The starting design is an 88-residue minibinder with three helices, set against a bacterial Pleckstrin homology domain-containing protein from Microbacteriaceae. The structures and binding effects described here are all inferred by computation, not observed in experiments.

Target sequence: MSNRNTLVIDGDLLRVRPRGLDRFWCFRRELAVPLASISEVRVLPKKGVARGLRTLGLDLGFKISGTYYAEGSVNFWNYRAAGPLLAITLAPAQEGFTHLFLSVGDPEELRERIEKARAARR

Starting design: DEEEIEEELEEYYLYFSKQMKRLKELKEKGDEEGFYKIVSKIKSNSEQFAYMLEVGEFDDPEIREAAKEIYEMMKKFLKEAEELLKEN

Computed backbone of the complex, before any changes:
Amino acid sequence: MSNRNTLVIDGDLLRVRPRGLDRFWCFRRELAVPLASISEVRVLPKKGVARGLRTLGLDLGFKISGTYYAEGSVNFWNYRAAGPLLAITLAPAQEGFTHLFLSVGDPEELRERIEKARAARR
Amino acid sequence: DEEEIEEELEEYYLYFSKQMKRLKELKEKGDEEGFYKIVSKIKSNSEQFAYMLEVGEFDDPEIREAAKEIYEMMKKFLKEAEELLKEN
Repeated sequence: MSNRNTLVIDGDLLRVRPRGLDRFWCFRRELAVPLASISEVRVLPKKGVARGLRTLGLDLGFKISGTYYAEGSVNFWNYRAAGPLLAITLAPAQEGFTHLFLSVGDPEELRERIEKARAARR
Repeated sequence: DEEEIEEELEEYYLYFSKQMKRLKELKEKGDEEGFYKIVSKIKSNSEQFAYMLEVGEFDDPEIREAAKEIYEMMKKFLKEAEELLKEN
């Protein structure tokens, strides 16, 4: 089941909430980032994203959750195979994270909602 | 909620069962590299898990108890893998 994160647009913030047991692997109940810090939102196949080295979390292949380092940045993962992921890029980094790689129920719908919210706040 | 957590636990249980079946196949084929690759992956995750249980500061006991169940699955897997290596 690829719907592993609840995303809520709350005023000027995007709140990312890992579901169920993923709160344990992600070491948090929520990651909140300013909409203004979001520089890009994409829907990507998992194979198109470099996972890198795990610093904290779970890596069982079918499940990738936690904190990862790749290509000079620290990134947040909460992914459950199979299917594409929602990729959110932050500039500046938030809580040390540059990219968020998330399994969600409908990645394209969420991408559009986030883009609309960003445009309304610009 | 409890139903979502139970579904997650079942998913992990099935994963480890499938991995143990694969581990036994690799042992029978004499594929030592494949065998240790699986064991190393599970061991690395169990070490992460032990650390997170030790230092975790969240107050959701239902989540913590379910995480302990998964940790126990990993330890059981590793113990069974050790027993397979002792077989002649």

The binder covers two neighbouring hydrophobic patches. One is a short target helix carrying L21, F24 and W25, with F27 just beyond it. It meets binder F49, M52 and L53 in helix 2, F58 in the following loop, and I63, A67 and I70 in helix 3. The other, made of target L56, L58, L60 and F62, meets binder Y12, Y15, N45 and Y51.

Polar contacts help set the position. Binder Y12 hydrogen-bonds to target W25, while binder N45 and Q48 bond to the target backbone at D59 and G57. Around the edge, the binder's E4, E8, E11 and D60 form salt bridges with target arginines.

Every swap below is in the binder. Each mutant is built on, and compared with, the working design, meaning the best one so far.

## Mutant 1

E4S/Y12F/L53A leaves predicted binding about the same and is not kept. S4 gives up the salt bridges to target R4 and R19, and A53 only grazes target F24. F12 lacks the hydroxyl that bonded to target W25, but its ring still lies against target L58, L60 and F62, which may be what matters most there.

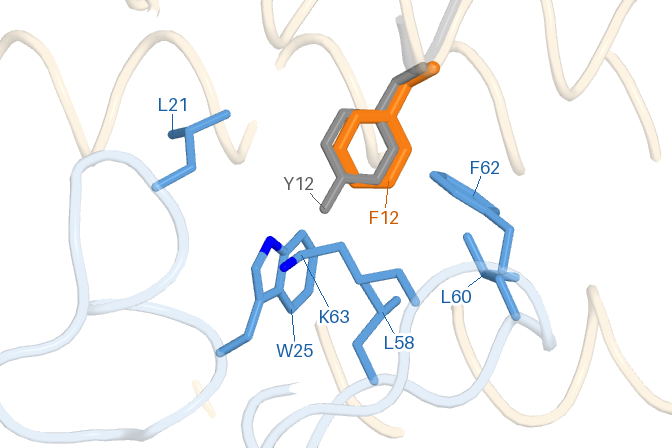
Y12F near target W25, L58, L60 and F62, with the old side chain gray, the new one orange and target residues blue. These views use one predicted model apiece and draw its polar contacts as dashes; the text follows the consensus of the predictions, so the two can differ.

## Mutant 2

F49A/F58W/A67G is predicted to improve binding and becomes the working design. The larger ring of W58 keeps target F24 and extends to F27. Meanwhile, A49 lets go of target F24 while retaining W25, and G67 draws back from F24. Less bulk in the helices and more in the loop may seat the target's aromatic rings better, though no swap can be credited alone.

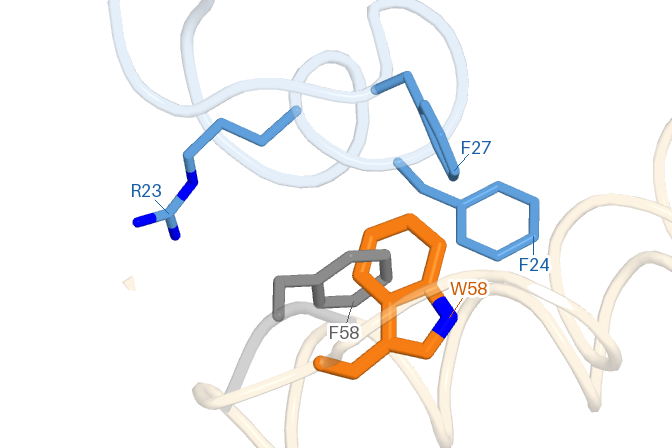
F58W beside target R23, F24 and F27.

## Mutant 3

K41D/I42E/Q48F is a much poorer predicted binder and is discarded. F48 reaches target W25 and L58 but cannot make glutamine's hydrogen bond to the backbone of target G57. Binder S44 also loses its bond to target R54. Positions 41 and 42 hardly meet the target, although replacing a hydrophobic isoleucine with a charge could disturb the binder's own fold.

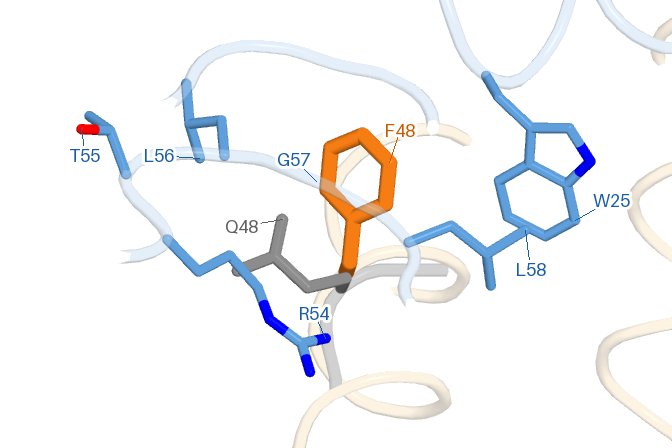
Q48F among target W25, R54, L56, G57 and L58.

## Mutant 4

E4Y/K41N/I70F makes no real difference to predicted binding, so the working design stands. N41 gains a hydrogen bond to the backbone of target D59, and F70 trades target L21 for L58 while keeping W25. Against this, Y4 forms no salt bridges and binder Y12 loses its bond to target W25. Gains and losses may cancel.

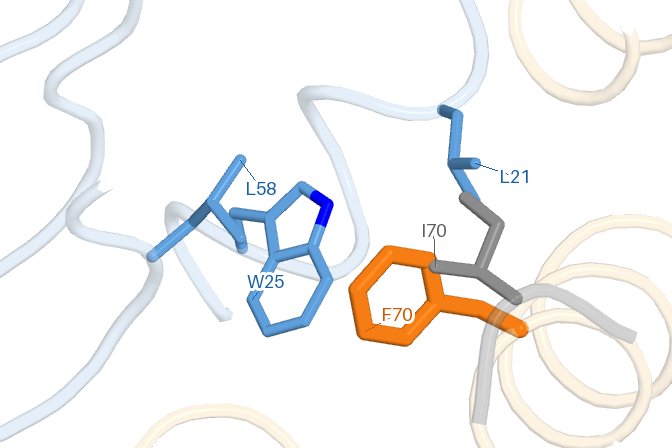
I70F with target L21, W25 and L58.

## Mutant 5

With Y12F/Q48M/W58Y, predicted binding holds level, and the swaps are dropped. F12 again stays on the target's hydrophobic patch, and Y58 covers target F24 and F27 as tryptophan does. M48 follows glutamine's path along target R54, L56 and G57 without the backbone hydrogen bond. Losing that bond therefore seems insufficient to explain mutant 3, where a bulky ring or the other swaps may be responsible.

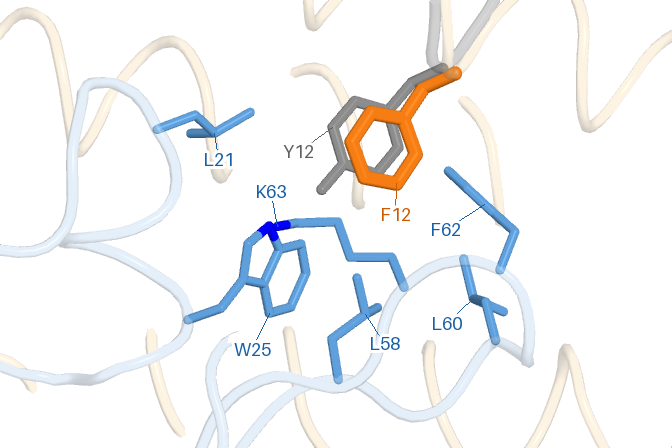
Y12F with target L21, W25, L58, L60, F62 and K63.

## Mutant 6

E8D/Y15F/I70V is a better predicted binder, and all three swaps join the working design. The shorter D8 preserves the salt bridge to target R4 and the hydrogen bond to the backbone of target L21. F15 still rests on target L60 and F62, and V70 keeps target W25 while releasing L21. Each swap trims a side chain, but the contacts do not explain the gain.

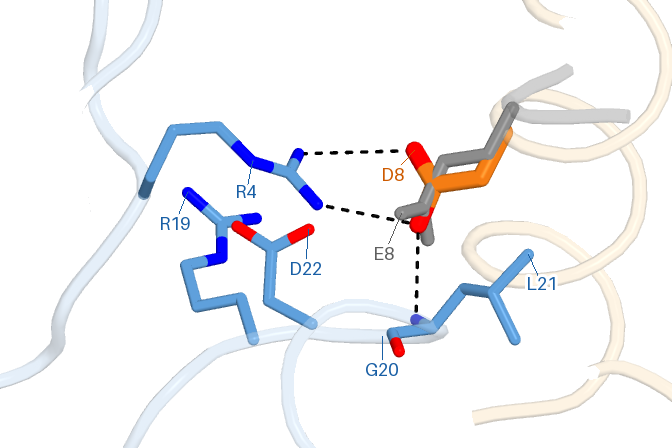
E8D near target R4, G20, L21 and D22.

## Mutant 7

E4S/I5V/E11K is predicted to impair binding and is set aside. S4 loses the salt bridge to target R19, and V5 loosens its contact with target G20. K11 leaves target F62 and puts a positive charge beside target R80, where glutamate formed a salt bridge. Since mutant 1 tolerates E4S, this charge reversal is a likely contributor.

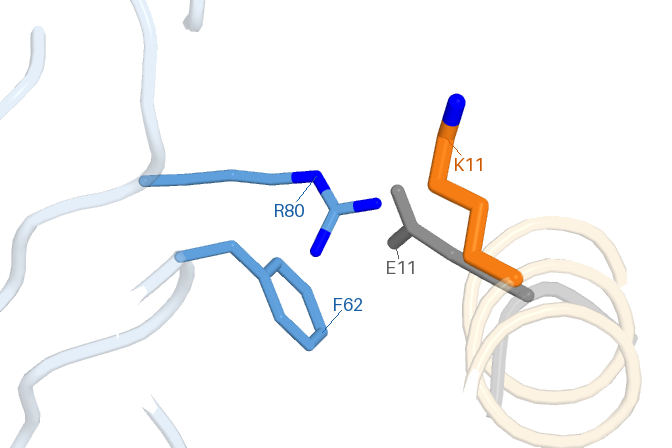
E11K beside target F62 and R80.

## Mutant 8

W58E/D60E/G67Q gives a poorer predicted binder and is not adopted. E58 and E60 both pair with target R23, but the aromatic cover that position 58 gave target F24 and F27 is gone, as is the bridge from position 60 to target R29. Q67 adds bulk against target F24. Exposed salt bridges probably compensate poorly for lost hydrophobic burial.

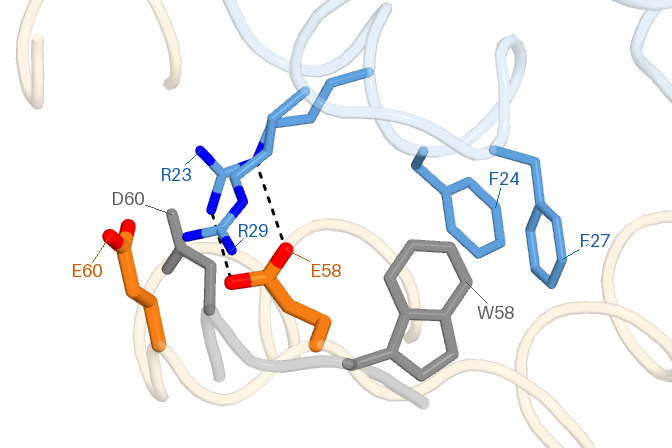
W58E and D60E with target R23, F24, F27 and R29.

## Mutant 9

Predicted binding is impaired by Y12P/K41F/A49E, and the working design stays. P12 gives up target L21, L58 and L60 and the hydrogen bond to W25, and proline also tends to disrupt a helix. F41 gains contact with target D59 and L60. E49 hydrogen-bonds to target W25, but brings a charge among aromatic rings, where shedding its water is likely to be costly.

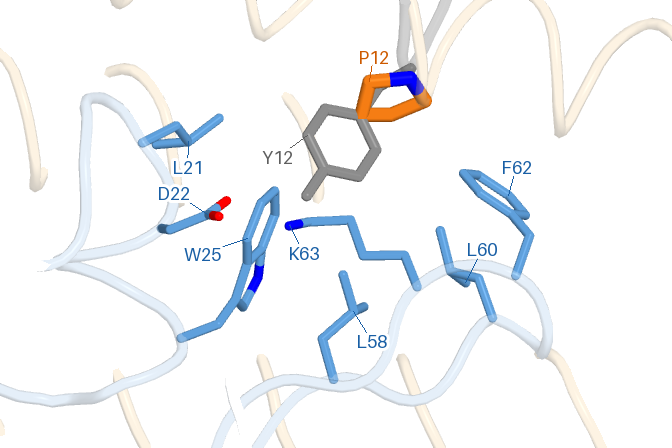
Y12P near target L21, W25, L58 and L60.

## Mutant 10

E4D/N45Y/D59L is also predicted to impair binding and is left behind. D4 still pairs with target R19. Y45 keeps the backbone bond to target D59 but loses asparagine's hydrogen bond to target R54. Binder L59 exchanges a salt bridge with target R29 for contact with F24 and F27, while binder W58 slips off F24. Either disturbance could account for the decline.

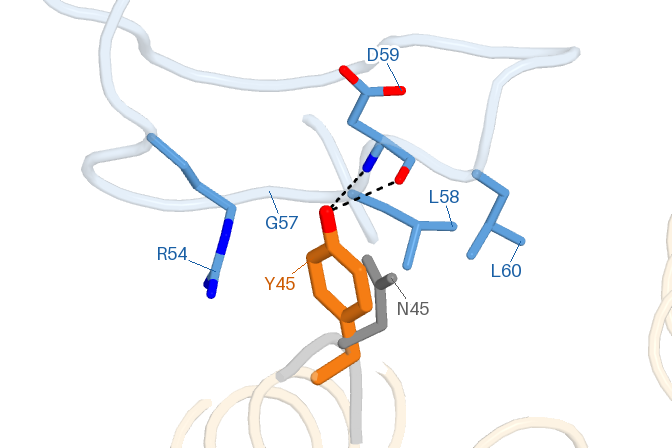
N45Y among target R54, L58, D59 and L60.

## Mutant 11

D8E/W58F/A66G is neither a better nor a poorer predicted binder, and is not kept. E8 makes the same polar contacts as aspartate, F58 spans target F24 and F27, and G66 largely withdraws from target L21. Positions 8 and 58 both return to their starting residues here without evident cost, a reminder that one swap in an improved mutant need not be the cause of the improvement.

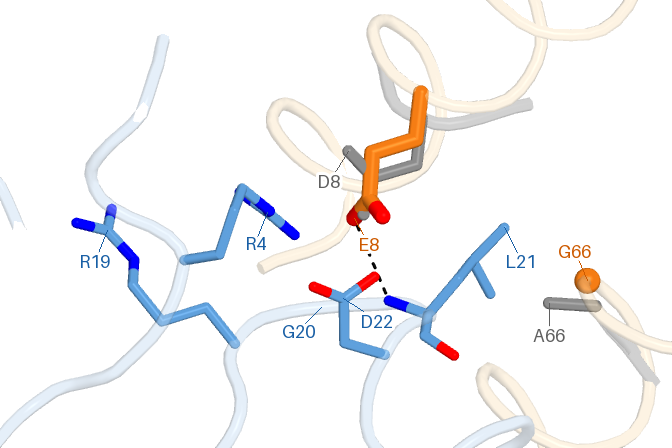
D8E and A66G near target R4, G20, L21 and D22.

## Mutant 12

Y12F/N45H/G67A is a poorer predicted binder, so it is dropped. F12 keeps broad hydrophobic contact and is tolerated in mutants 1 and 5, which directs suspicion to the other swaps. H45, like tyrosine, loses the hydrogen bond to target R54, although binder Q48 now makes one. A67 presses on target F24, as glutamine did. Extra bulk at either position may be unwelcome.

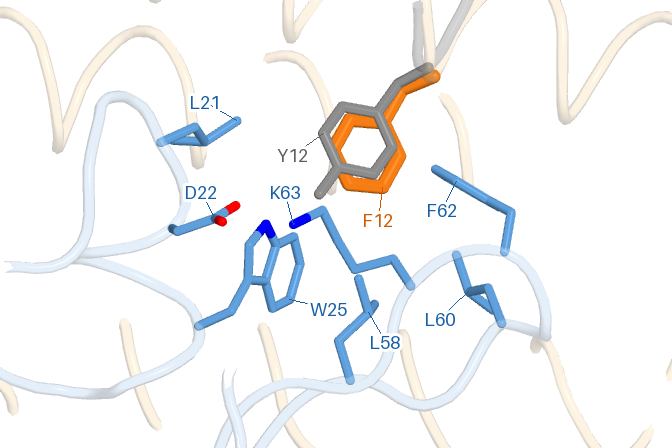
Y12F surrounded by target L21, W25, L58, L60 and F62.

## Mutant 13

E11D/A49R/L53Y is predicted to impair binding and goes no further. D11 retains the salt bridge to target R80 but no longer reaches F62, and Y53 stays against target F24. R49 makes no lasting contact with the target, leaving the place alanine held at target W25. Together with mutant 9, this suggests that position 49 is ill suited to either charge.

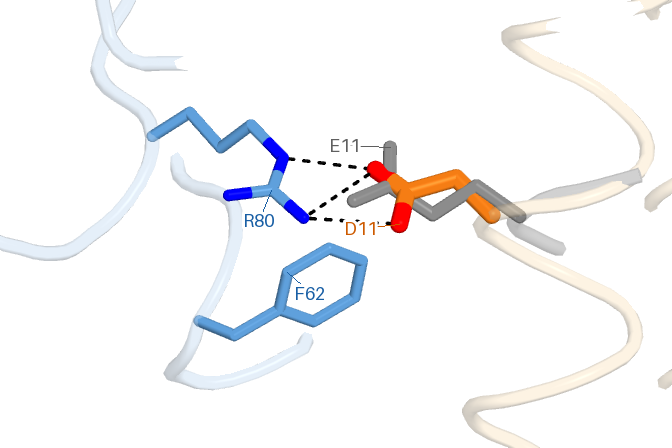
E11D next to target F62 and R80.

## Mutant 14

F15M/Y51L/G56V leaves predicted binding essentially unchanged and is not retained. M15 holds target L60 but not F62, L51 takes over tyrosine's contact with target L56, and V56 settles against target F27. All the new side chains are hydrophobic, and positions 15 and 51 do not appear to require a ring.

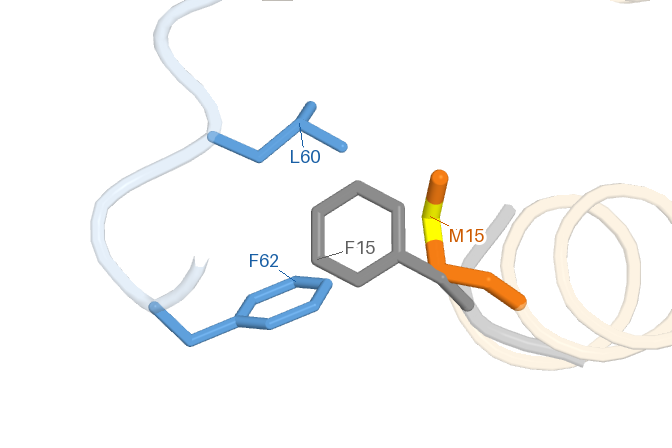
F15M beside target L60 and F62.

## Mutant 15

D8F/Y12K/L53M is predicted to impair binding severely and is discarded. M53 still meets target F24, so the conspicuous losses are in helix 1. F8 touches target L21 but has neither the bond to its backbone nor the salt bridge to target R4. K12 abandons the hydrophobic patch and the bond to target W25, merely brushing K63. Helix 1 probably loses its main anchors together.

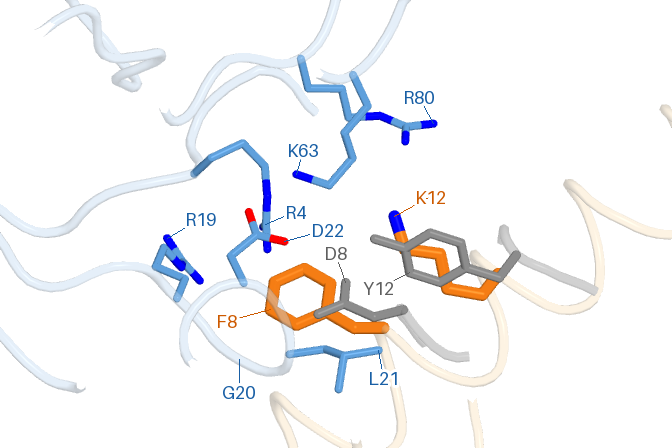
D8F and Y12K with target R4, L21, D22 and K63.

## Mutant 16

F15M/F16G/K41E has little effect on predicted binding, and the working design remains. M15 this time reaches both target L60 and F62. G16 removes a ring that only skimmed target L60, and E41 lies against that same leucine. An acid is tolerated at position 41 here, which makes K41D a less likely explanation for mutant 3.

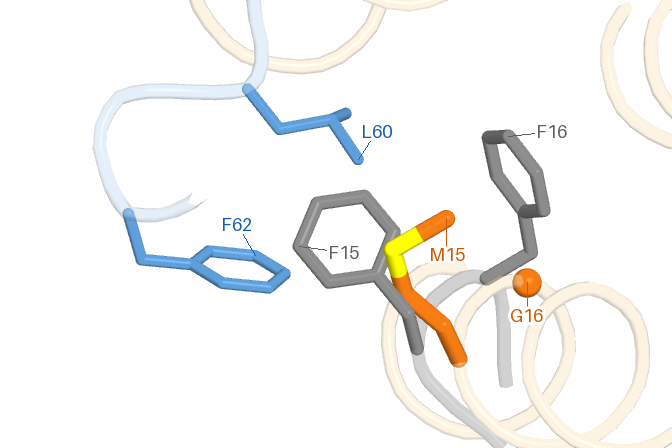
F15M and F16G near target L60 and F62.

## Mutant 17

D8N/F15L/A66G is a comparable predicted binder and is not carried forward. L15 keeps target F62 but loses L60, and G66 again retreats from target L21. N8 loses the salt bridge to target R4, which binder E4 picks up, but preserves the bond to the backbone of target L21. Hydrogen bonding may therefore matter more than charge at position 8.

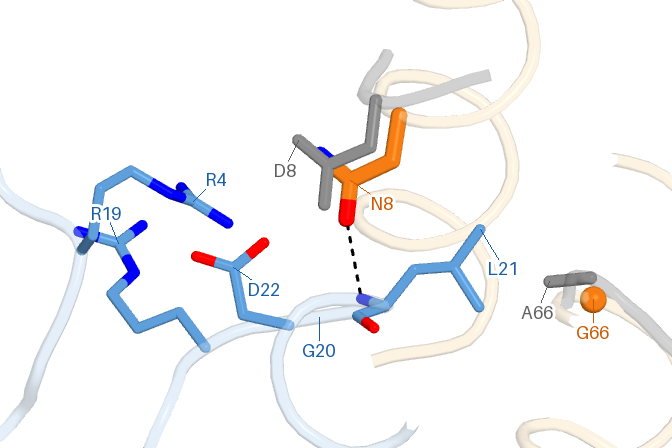
D8N and A66G around target R4, G20, L21 and D22.

## Mutant 18

Predicted binding stays much the same with L53A/D59E/D60A, which is not kept. Even alanine at position 53 reaches target F24. A60 loses its salt bridge to target R29, while binder E59 maintains its own. A single acid in this loop may be enough to partner that arginine.

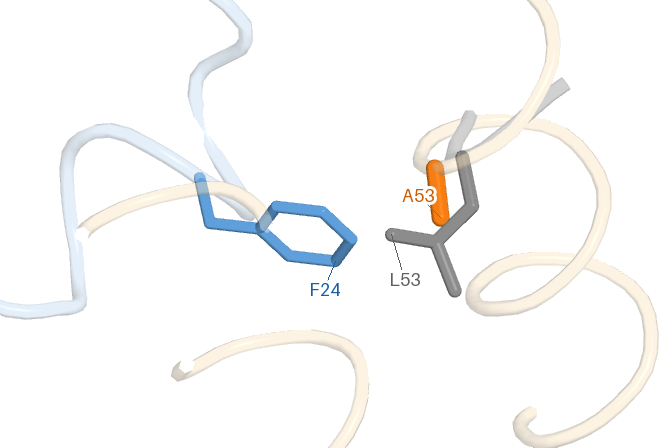
L53A beside target F24.

## Mutant 19

E6L/L14N/K41R brings no appreciable change in predicted binding and is not adopted. Positions 6 and 14 stay clear of the target before and after the swaps. R41 gains contact with target L60 but sits near the positive charge of target R51, and any effects may be small or offsetting.

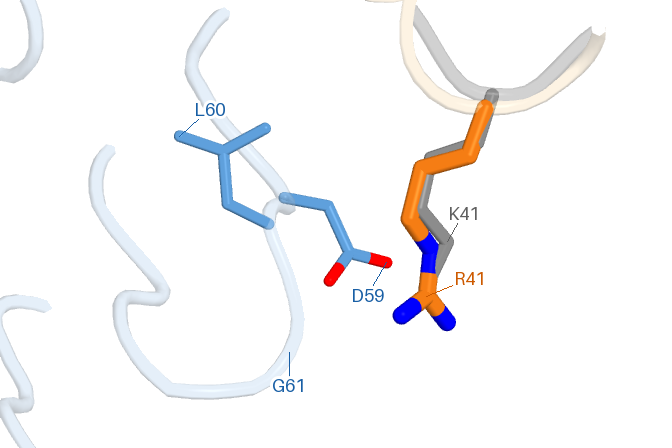
K41R near target D59, L60 and G61.

## What the target asks of a binder

The best design overall is mutant 6, which combines F49A/F58W/A67G with E8D/Y15F/I70V. It is a far better predicted binder than the start, and its interface is modelled with confidence.

Final design: DEEEIEEDLEEYYLFFSKQMKRLKELKEKGDEEGFYKIVSKIKSNSEQAAYMLEVGEWDDPEIREAGKEVYEMMKKFLKEAEELLKEN

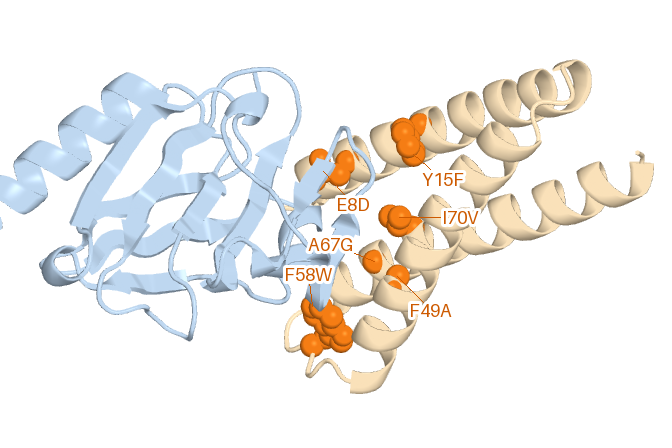
The final complex, with the target pale blue, the binder pale orange and side chains that differ from the start as orange spheres.

The predictions favor hydrophobic cover for both target patches, though each preference is inferred from swaps made in groups. Binder position 12 suits tyrosine or phenylalanine against target L58 and L60, while neighbouring position 15 accepts phenylalanine, methionine or leucine. Position 58 suits an aromatic ring over target F24 and F27. Binder M52, never varied, lies centrally against target F24, W25, F27 and L56. Around target F24 and W25, small residues do well: alanine at 49, glycine at 67 and valine at 70.

Among the polar contacts, the predictions favor aspartate, glutamate or asparagine at binder position 8 for the backbone of target L21, and glutamate at 11 for target R80. Asparagine at 45 links target R54 with the backbone of target D59, and a slender glutamine or methionine fits at 48. Binder positions 4, 41 and 60 appear more forgiving.

The swaps to avoid are those found in poorer predicted binders: proline or lysine at 12, lysine at 11, charges at 49 or 58, rings at 8, 45 or 48, and added bulk at 67.